# A nanobody against the strands and helices of a PqqD family protein

How does a binder grip a surface that offers backbone hydrogen bonds, greasy side chains and charges within a few steps of one another? That was the problem posed by this site on a PqqD family protein from Nocardiopsaceae. Exposed strands, rich in aromatic residues, lay beside helices that mixed leucine and methionine with aspartate and lysine.

The target's sequence was: MVKLKSTVKISANEEGALLLDTKRGTYWHLNAVGIRLAEALDVERSVDELVLTVTTDFDVPPDVARRDVRKLLRDMKKARLVEGRIA

The starting nanobody's sequence was: QVQLQESGGGLVQAGGSLRLSCAAAGRTSSINAVGWFRQAPGKEREFVGTMSWGDGSTYYADSVKGRFIISRDNAKNTVYLQMNSLKPEDTAVYYCAAAEPAGLYMFRFPYWGQGTQVTVSS

This is the structural model for those sequences.
């Protein structure tokens, strides 16, 4: 289960999103897939839930979606934007 | 490294227009996007808009959408923020920032200008 840290704010609309890490004062820009996943991470989510989000909202094969979701979550964890365990 | 310098700020009456410039120097080939941000006195810095370097697509905060336009001049490594229909609440120090990749779907903004003051009088 993974979730955005409470110190991370989303500035999002239908065109795109940025994440603000209020603890460190850093900004992160996301592409369309990243935006959808960051919006979903305002609560705890499993990898399976996030894969379903990607396959539902984008025309992406499930195996590609799983690989990309896991990669994004690892990148976000490396950037200290999320908390929890990636399964 | 990338160095950014804003210019074009000033005093303008409500309803007026102003164009900010952001000149980029250094290793500009690594830039993936340029963003505009602003900070009013006593408030947190807020996002204004970004432009992707690759396809030129733009994304704006709701508060400025339809009024502000980002464009660029690739020959001069310069990004512009055209601000129309200005309101007193647009008063802030405006910053440009450059993004570089930080993962598969993520970009961070490590490079920032020093800011230019925009003041909109009522």
């Amino acid at each position: 289960m993974v979730k955005l840290k409470s110190t991370v704010k989303i500035s999002a609309n239908e065109e795109g999103a940025l994440l603000l890490d209020t603890k460190r004062g850093t900004y992160w820009h996301l592409n369309a897939v990243g935006i959808r996943l960051a919006e979903a991470l305002d609560v705890e989510r499993s990898v399976d839930e996030l894969v379903l989000t990607v396959t539902t909202d984008f025309d992406v094969p499930p195996d590609v979606a799983r690989r990309d979701v896991r990669k994004l979550l690892r990148d976000m964890k490396k950037a200290r934007l999320v908390e929890g365990r990636i399964a | 490294q990338v160095q950014l310098q804003e210019s074009g700020g000033g005093l303008v009456q409500a309803g007026g227009s102003l164009r900010l410039s952001c000149a980029a120097a250094g290793r500009t080939s690594s830039i993936n996007a340029v963003g505009w941000f602003r900070q009013a006195p006593g408030k947190e810095r807020e996002f204004v808009g970004t432009m992707s370097w690759g396809d030129g697509s733009t994304y704006y905060a709701d508060s400025v959408k339809g009024r502000f336009i980002i464009s660029r001049d690739n020959a001069k490594n310069t990004v512009y923020l055209q601000m129309n229909s200005l309101k007193p609440e647009d008063t802030a120090v405006y910053y440009c920032a450059a993004a570089e990749p930080a993962g598969l779907y993520m970009f961070r903004f490590p490079y920032w200008g020093q800011g230019t003051q925009v003041t909109v009088s009522s």

Numbering runs sequentially along each chain, without an antibody numbering scheme. Every structure and every change in binding here came from computation, and none was confirmed by measurement. Each mutant was built on the best design so far and compared with it.

## CDR3 between strand and helix

Let us begin with M106S. The binder's Met106, in CDR3, lay against the target's Trp28, Leu30, Leu72, Asp75, Met76 and Leu81. The mutant's complex was predicted to be looser than that of the starting design. No reliable binding geometry emerged; a short, polar serine probably left this largely oily pocket unfilled.

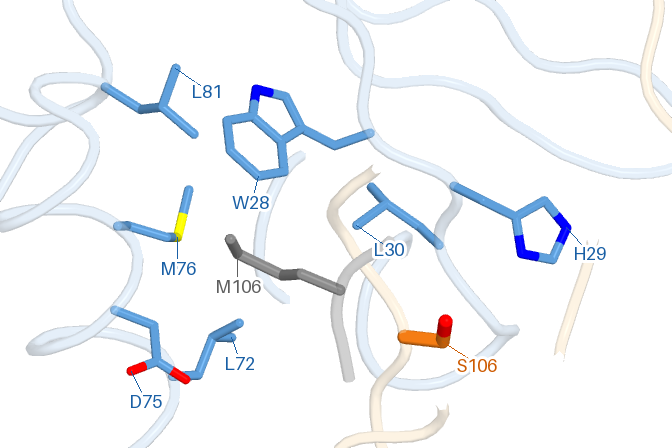
M106S near the target's Trp28, Leu30, Leu72 and Met76, with the old side chain gray, the new one orange and target residues blue. Only one of the repeated predictions is pictured each time, with dashes for its possible hydrogen bonds; a bond that most other predictions lack is treated as absent in the text.

Two residues along, R108I replaced an arginine that rested on the target's Trp28. The computed outcome for engagement of the target was a loss. The mutant could not be placed with confidence. A long, positively charged side chain can lie across an indole ring, which branched, neutral isoleucine may have done less well.

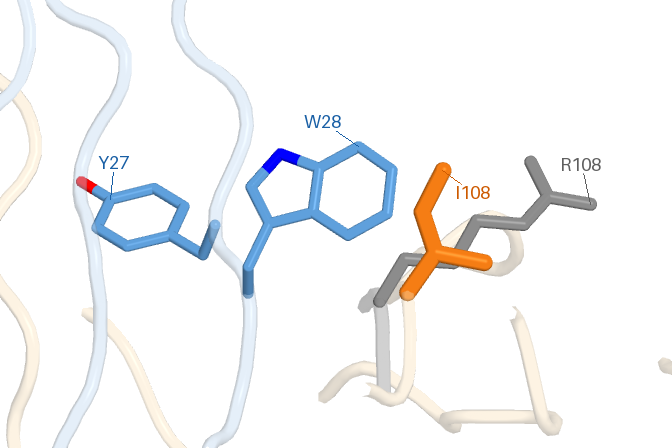
R108I beside the target's Tyr27 and Trp28.

G103R changed a CDR3 glycine that only grazed the target's Asp75. With this substitution present, the binder's hold was expected to loosen. Although arginine could in principle pair with aspartate, the docking was uncertain. Perhaps the loop needed glycine's backbone freedom, or had no room for a side chain.

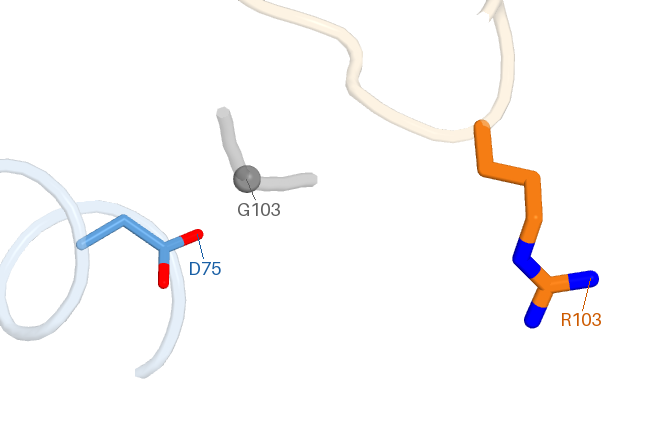
G103R laid onto the earlier design's pose, near the target's Asp75.

M106F put an aromatic ring in place of the methionine that reached between the target's Trp28 and Leu72. The modelled interface was plausibly less stable, and it had no dependable arrangement. Greasiness alone was apparently insufficient: methionine can bend to fit a pocket, whereas a ring is broad and rigid.

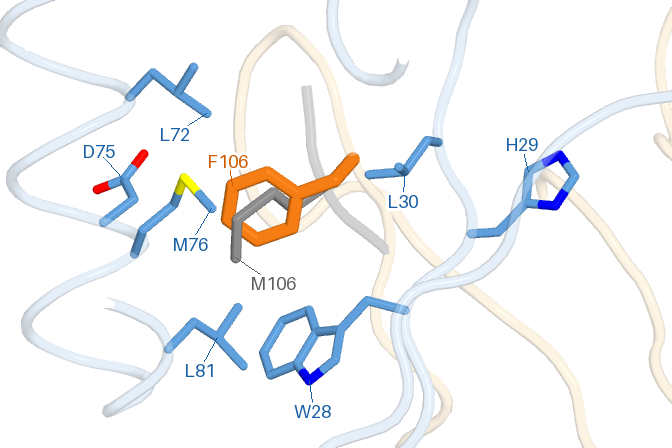
M106F among the target's Trp28, Leu30, Leu72, Met76 and Leu81.

## CDR2 and the strand surface

Over in CDR2, T58Y replaced a threonine that just brushed the target's Glu15. The change was predicted to help binding, and this mutant became the best design so far. Tyrosine made equally marginal contact with Glu15, so the contacts did not explain the gain.

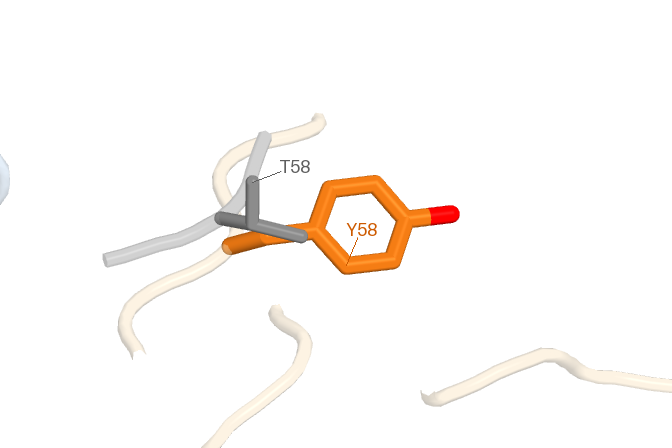
T58Y, with no target residue close enough to be drawn.

Next door came Y59D. The binder's Tyr59 hydrogen-bonded to the backbone of the target's Ser11 and covered Asn13, Gly16, Ala17 and Leu18. Predicted affinity went down sharply, and the model offered no trustworthy complex. Aspartate probably lacked both the reach and the flat surface, while adding a charge that is costly to bury.

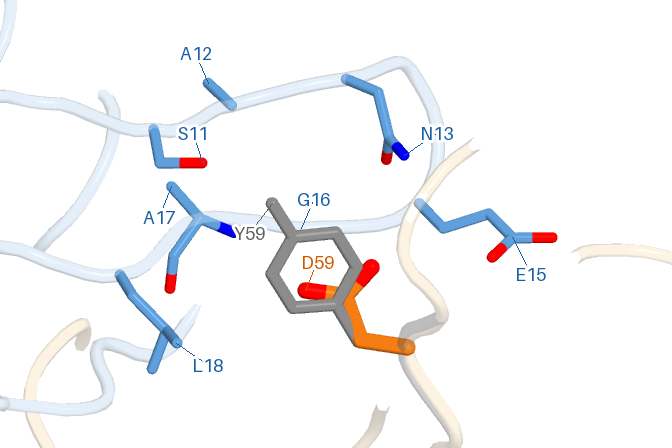
Y59D laid onto the earlier design's pose, near the target's Ser11, Asn13, Gly16 and Leu18.

Back in CDR3, F109H altered a phenylalanine that sat against the target's Tyr27 and His29. The computed complex was likely looser than with the best design so far. Its geometry remained unresolved, but a smaller, more polar ring may have been a poorer partner for this patch.

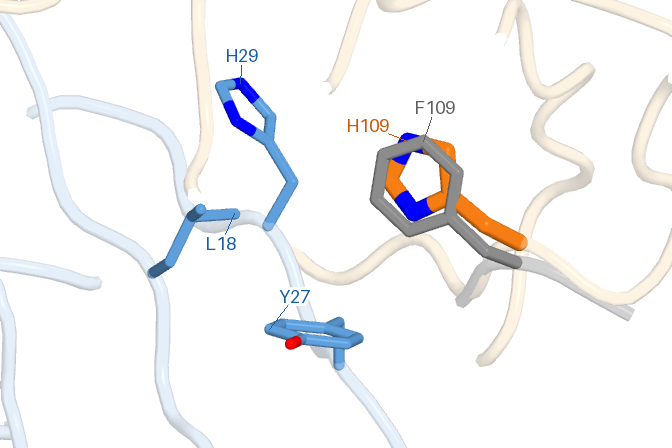
F109H beside the target's Leu18, Tyr27 and His29.

## Along the CDR3 loop

A102G+L104Y changed two binder residues at once. Ala102 touched the target's Trp28, while Leu104 leaned on Asp68 and Lys71 and hydrogen-bonded through its backbone to Asp75. The predicted outcome was a loss of engagement, with no convincing placement. Removing a methyl group could have slackened the loop, or tyrosine could have crowded the helix; the effects could not be separated.

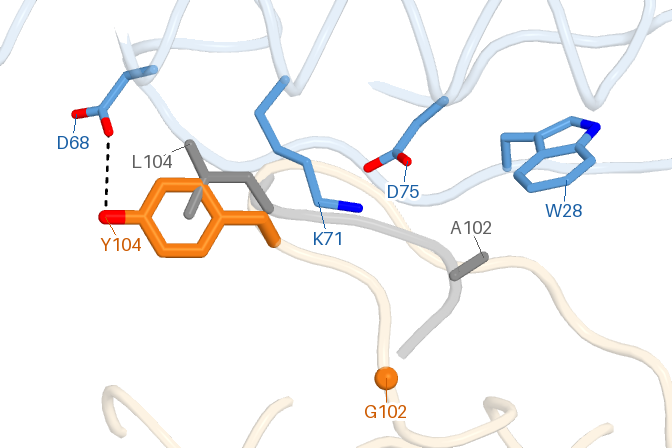
A102G+L104Y with the target's Trp28, Asp68, Lys71 and Asp75.

Now consider F107Y+P110A. The binder's Phe107 lay on the target's His29 and paired with it backbone to backbone, whereas Pro110 had no lasting target contact. With both substitutions present, the hold was expected to tighten greatly, and both were carried forward. Tyr107 kept the same contacts, and Ala110 still made no steady ones. Elsewhere, the binder's Asp55 gained a hydrogen bond to His29 and contact with Asn31, and its Arg45 settled against Tyr27. The loop may have reseated, though neither substitution could be credited alone.

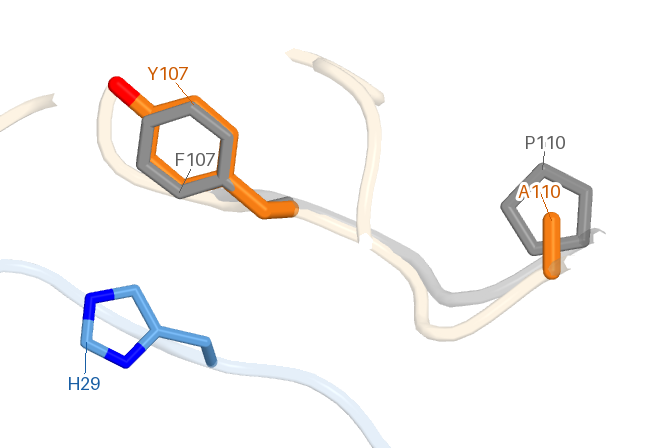
F107Y+P110A with the target's His29.

S57Q+M106A combined a CDR2 position, where serine skimmed the target's His29, with the methionine in the pocket by Trp28. The modelled interface was plausibly far less stable. Gln57 merely grazed Glu15, and Ala106 hardly reached Trp28, His29 and Leu30. The binder's Tyr105 picked up Leu37 but lost its hydrogen bond to Asp68, and Leu104 lost its bond to Asp75. Given the serine result at 106, an emptied pocket was the likelier cause, although Gln57 may have contributed.

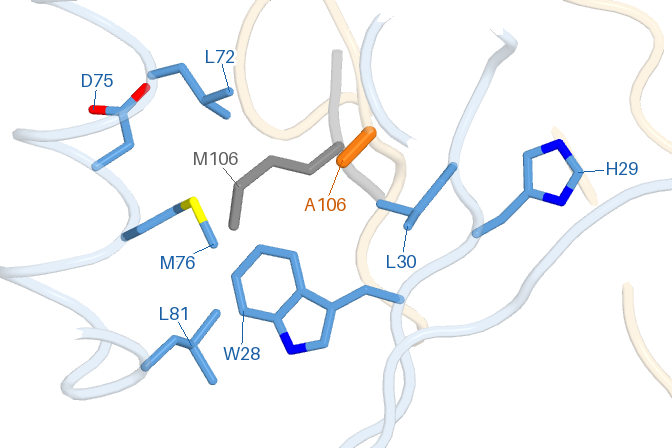
M106A, from S57Q+M106A, near the target's Trp28, Leu30, Leu72 and Met76.

## The Glu15 loop and the Tyr27 strand

Y58D revisited the CDR2 tyrosine at the fringe of the target's Glu15. The change was predicted to hurt binding. Asp58 made no persistent contact, the binder's Tyr60 lost a backbone hydrogen bond to Glu15, and its Asp55 let go of His29 and Asn31. Repulsion between the new aspartate and Glu15 might have displaced CDR2.

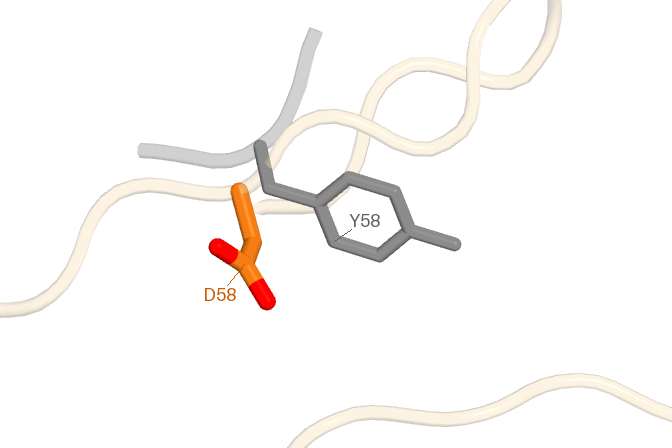
Y58D, with no target residue near enough to appear.

F109E replaced a binder ring that by now touched the target's Leu18, Tyr27, Trp28 and His29, at a position paired with the Tyr27 backbone. Predicted affinity dropped steeply, and no credible bound arrangement was found. As with histidine, polarity seemed unwelcome here, and a full charge more so.

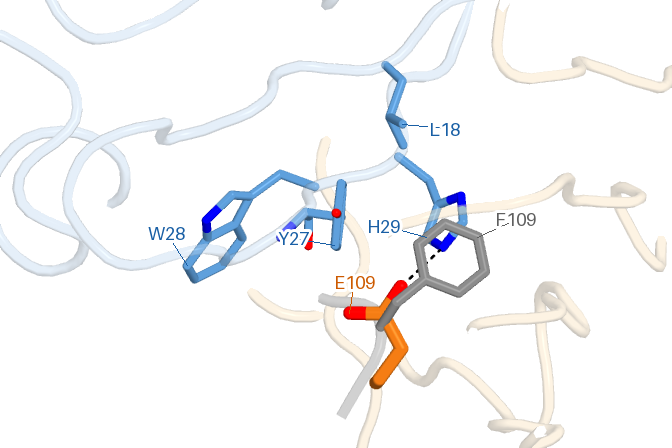
F109E beside the target's Leu18, Tyr27, Trp28 and His29.

Y58T+M106I+Y107F+A110P restored three starting residues and put isoleucine at 106. In the binder, Tyr58 had grazed Glu15, Met106 had filled the pocket, Tyr107 had paired with His29, and Ala110 had stood clear. The computed complex was likely much looser than with the best design so far, and its structure was uncertain. Undoing the earlier gains could have accounted for this, though branched isoleucine may also have fitted poorly.

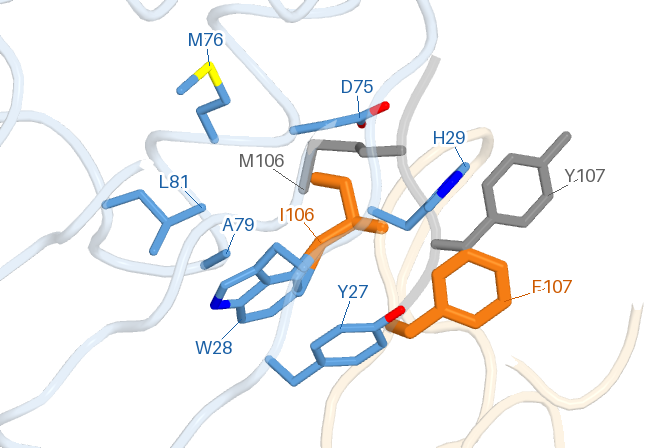
M106I+Y107F, from this mutant, near the target's Trp28, His29, Met76 and Leu81.

## The helical face and His29

L104R replaced the binder leucine that lay on the target's Asp68 and Lys71, its backbone bonded to Asp75. The modelled outcome for engagement was a loss. Arg104 did form a salt bridge with Asp68 and a backbone hydrogen bond to Asn31, but the Lys71 and Asp75 contacts disappeared. An exposed ion pair probably could not repay what the loop gave up.

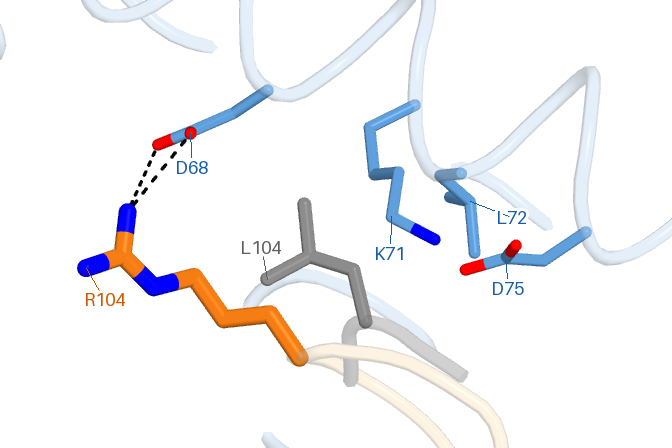
L104R beside the target's Asp68, Lys71, Leu72 and Asp75.

Y105L+Y107G exchanged two binder tyrosines. Tyr105 paired with the backbone of the target's Asn31, nestled against Asn31, Val33, Gly34, Asp68 and Leu72, and hydrogen-bonded to Asp68; Tyr107 lay on His29. With this pair present, the hold was expected to loosen. Leu105 touched only Leu72, and Gly107 kept just the backbone bond to His29. The binder's Ala33 moved against His29, but Asp55 lost His29 and Asn31, and Tyr59 lost Glu15. Either missing ring could have been responsible.

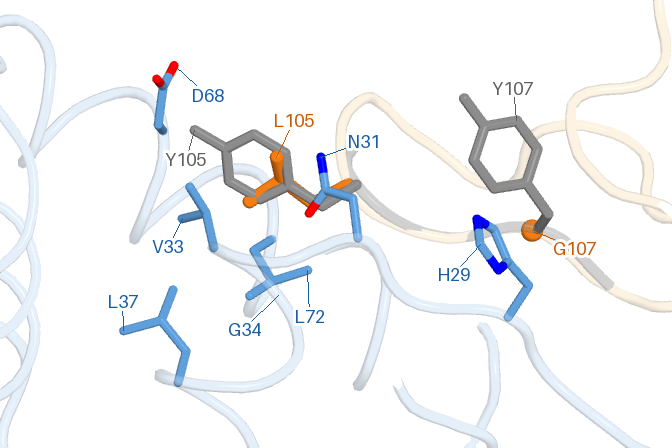
Y105L+Y107G with the target's His29, Asn31, Val33, Asp68 and Leu72.

Y105T+F109V took that same Tyr105, which bridged the target's Asn31 and Asp68, together with Phe109 on the Tyr27 strand. The predicted interface was plausibly much less stable, and no firm placement emerged. Two short, branched side chains presumably could not cover what the rings had, although their shares of the loss were unknown.

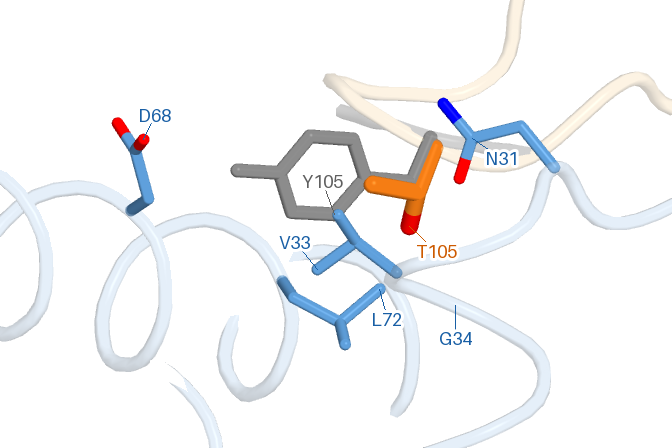
Y105T, from Y105T+F109V, near the target's Asn31, Val33, Asp68 and Leu72.

A33I+Y58N+Y107F+R108K touched all three CDRs. The binder's Ala33, in CDR1, had no regular contact; Tyr58 brushed the target's Glu15, Tyr107 paired with His29, and Arg108 rested on Trp28. The combination was predicted to help binding and was kept. Ile33 now met His29, Phe107 preserved the tyrosine's contacts, Lys108 reached Thr26 as well as Trp28, and Asn58 skimmed Glu15 and Gly16. The added packing may have outweighed the lost contact of Asp55 with Asn31 and the lost bond of Tyr60 to Glu15, but no substitution was isolated.

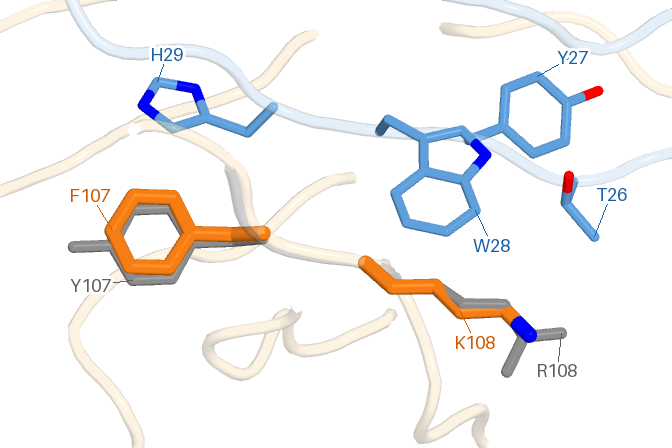
Y107F+R108K, from this mutant, beside the target's Thr26, Tyr27, Trp28 and His29.

## What this surface asked of a binder

That mutant was the best overall. It differed from the start by A33I+T58N+R108K+P110A, had a confidently modelled interface, and was predicted to bind far better.

Its sequence was: QVQLQESGGGLVQAGGSLRLSCAAAGRTSSINIVGWFRQAPGKEREFVGTMSWGDGSNYYADSVKGRFIISRDNAKNTVYLQMNSLKPEDTAVYYCAAAEPAGLYMFKFAYWGQGTQVTVSS

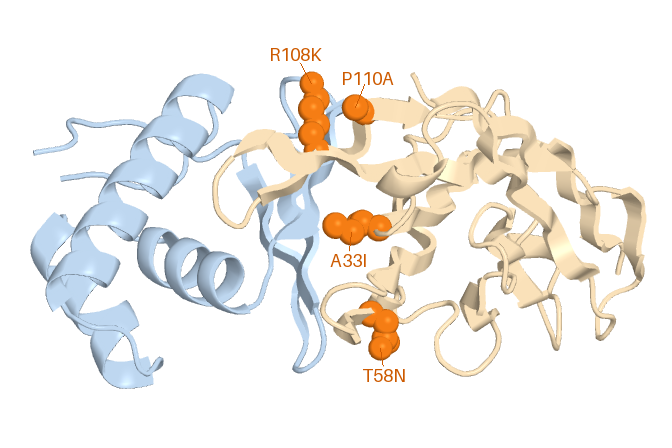
The whole final complex, target pale blue and binder pale orange, with side chains that differ from the start as orange spheres.

The predictions favored a CDR3 that paired its backbone with the target's Tyr27, His29 and Asn31 while anchoring side chains on either side. Binder position 106 called for flexible, unbranched methionine between Trp28 and the helix, and 109 for a nonpolar ring over Leu18 and Tyr27. Tyrosine at 105 and an aromatic at 107 were also favored, though on evidence from combined substitutions. Leucine suited 104, glycine 103, and a long, positive side chain 108.

Beyond CDR3, the models favored tyrosine at binder position 59, with Ile33 and Asp55 meeting the target's His29 and framework Phe37, Phe47 and Trp112 covering Tyr27 and Leu18. Alanine at 110 accompanied a large predicted gain without being tested alone. The predictions argued against shrinking or stiffening the pocket residue, putting acids at 58, 59 or 109, and adding arginine simply because a target aspartate lay nearby.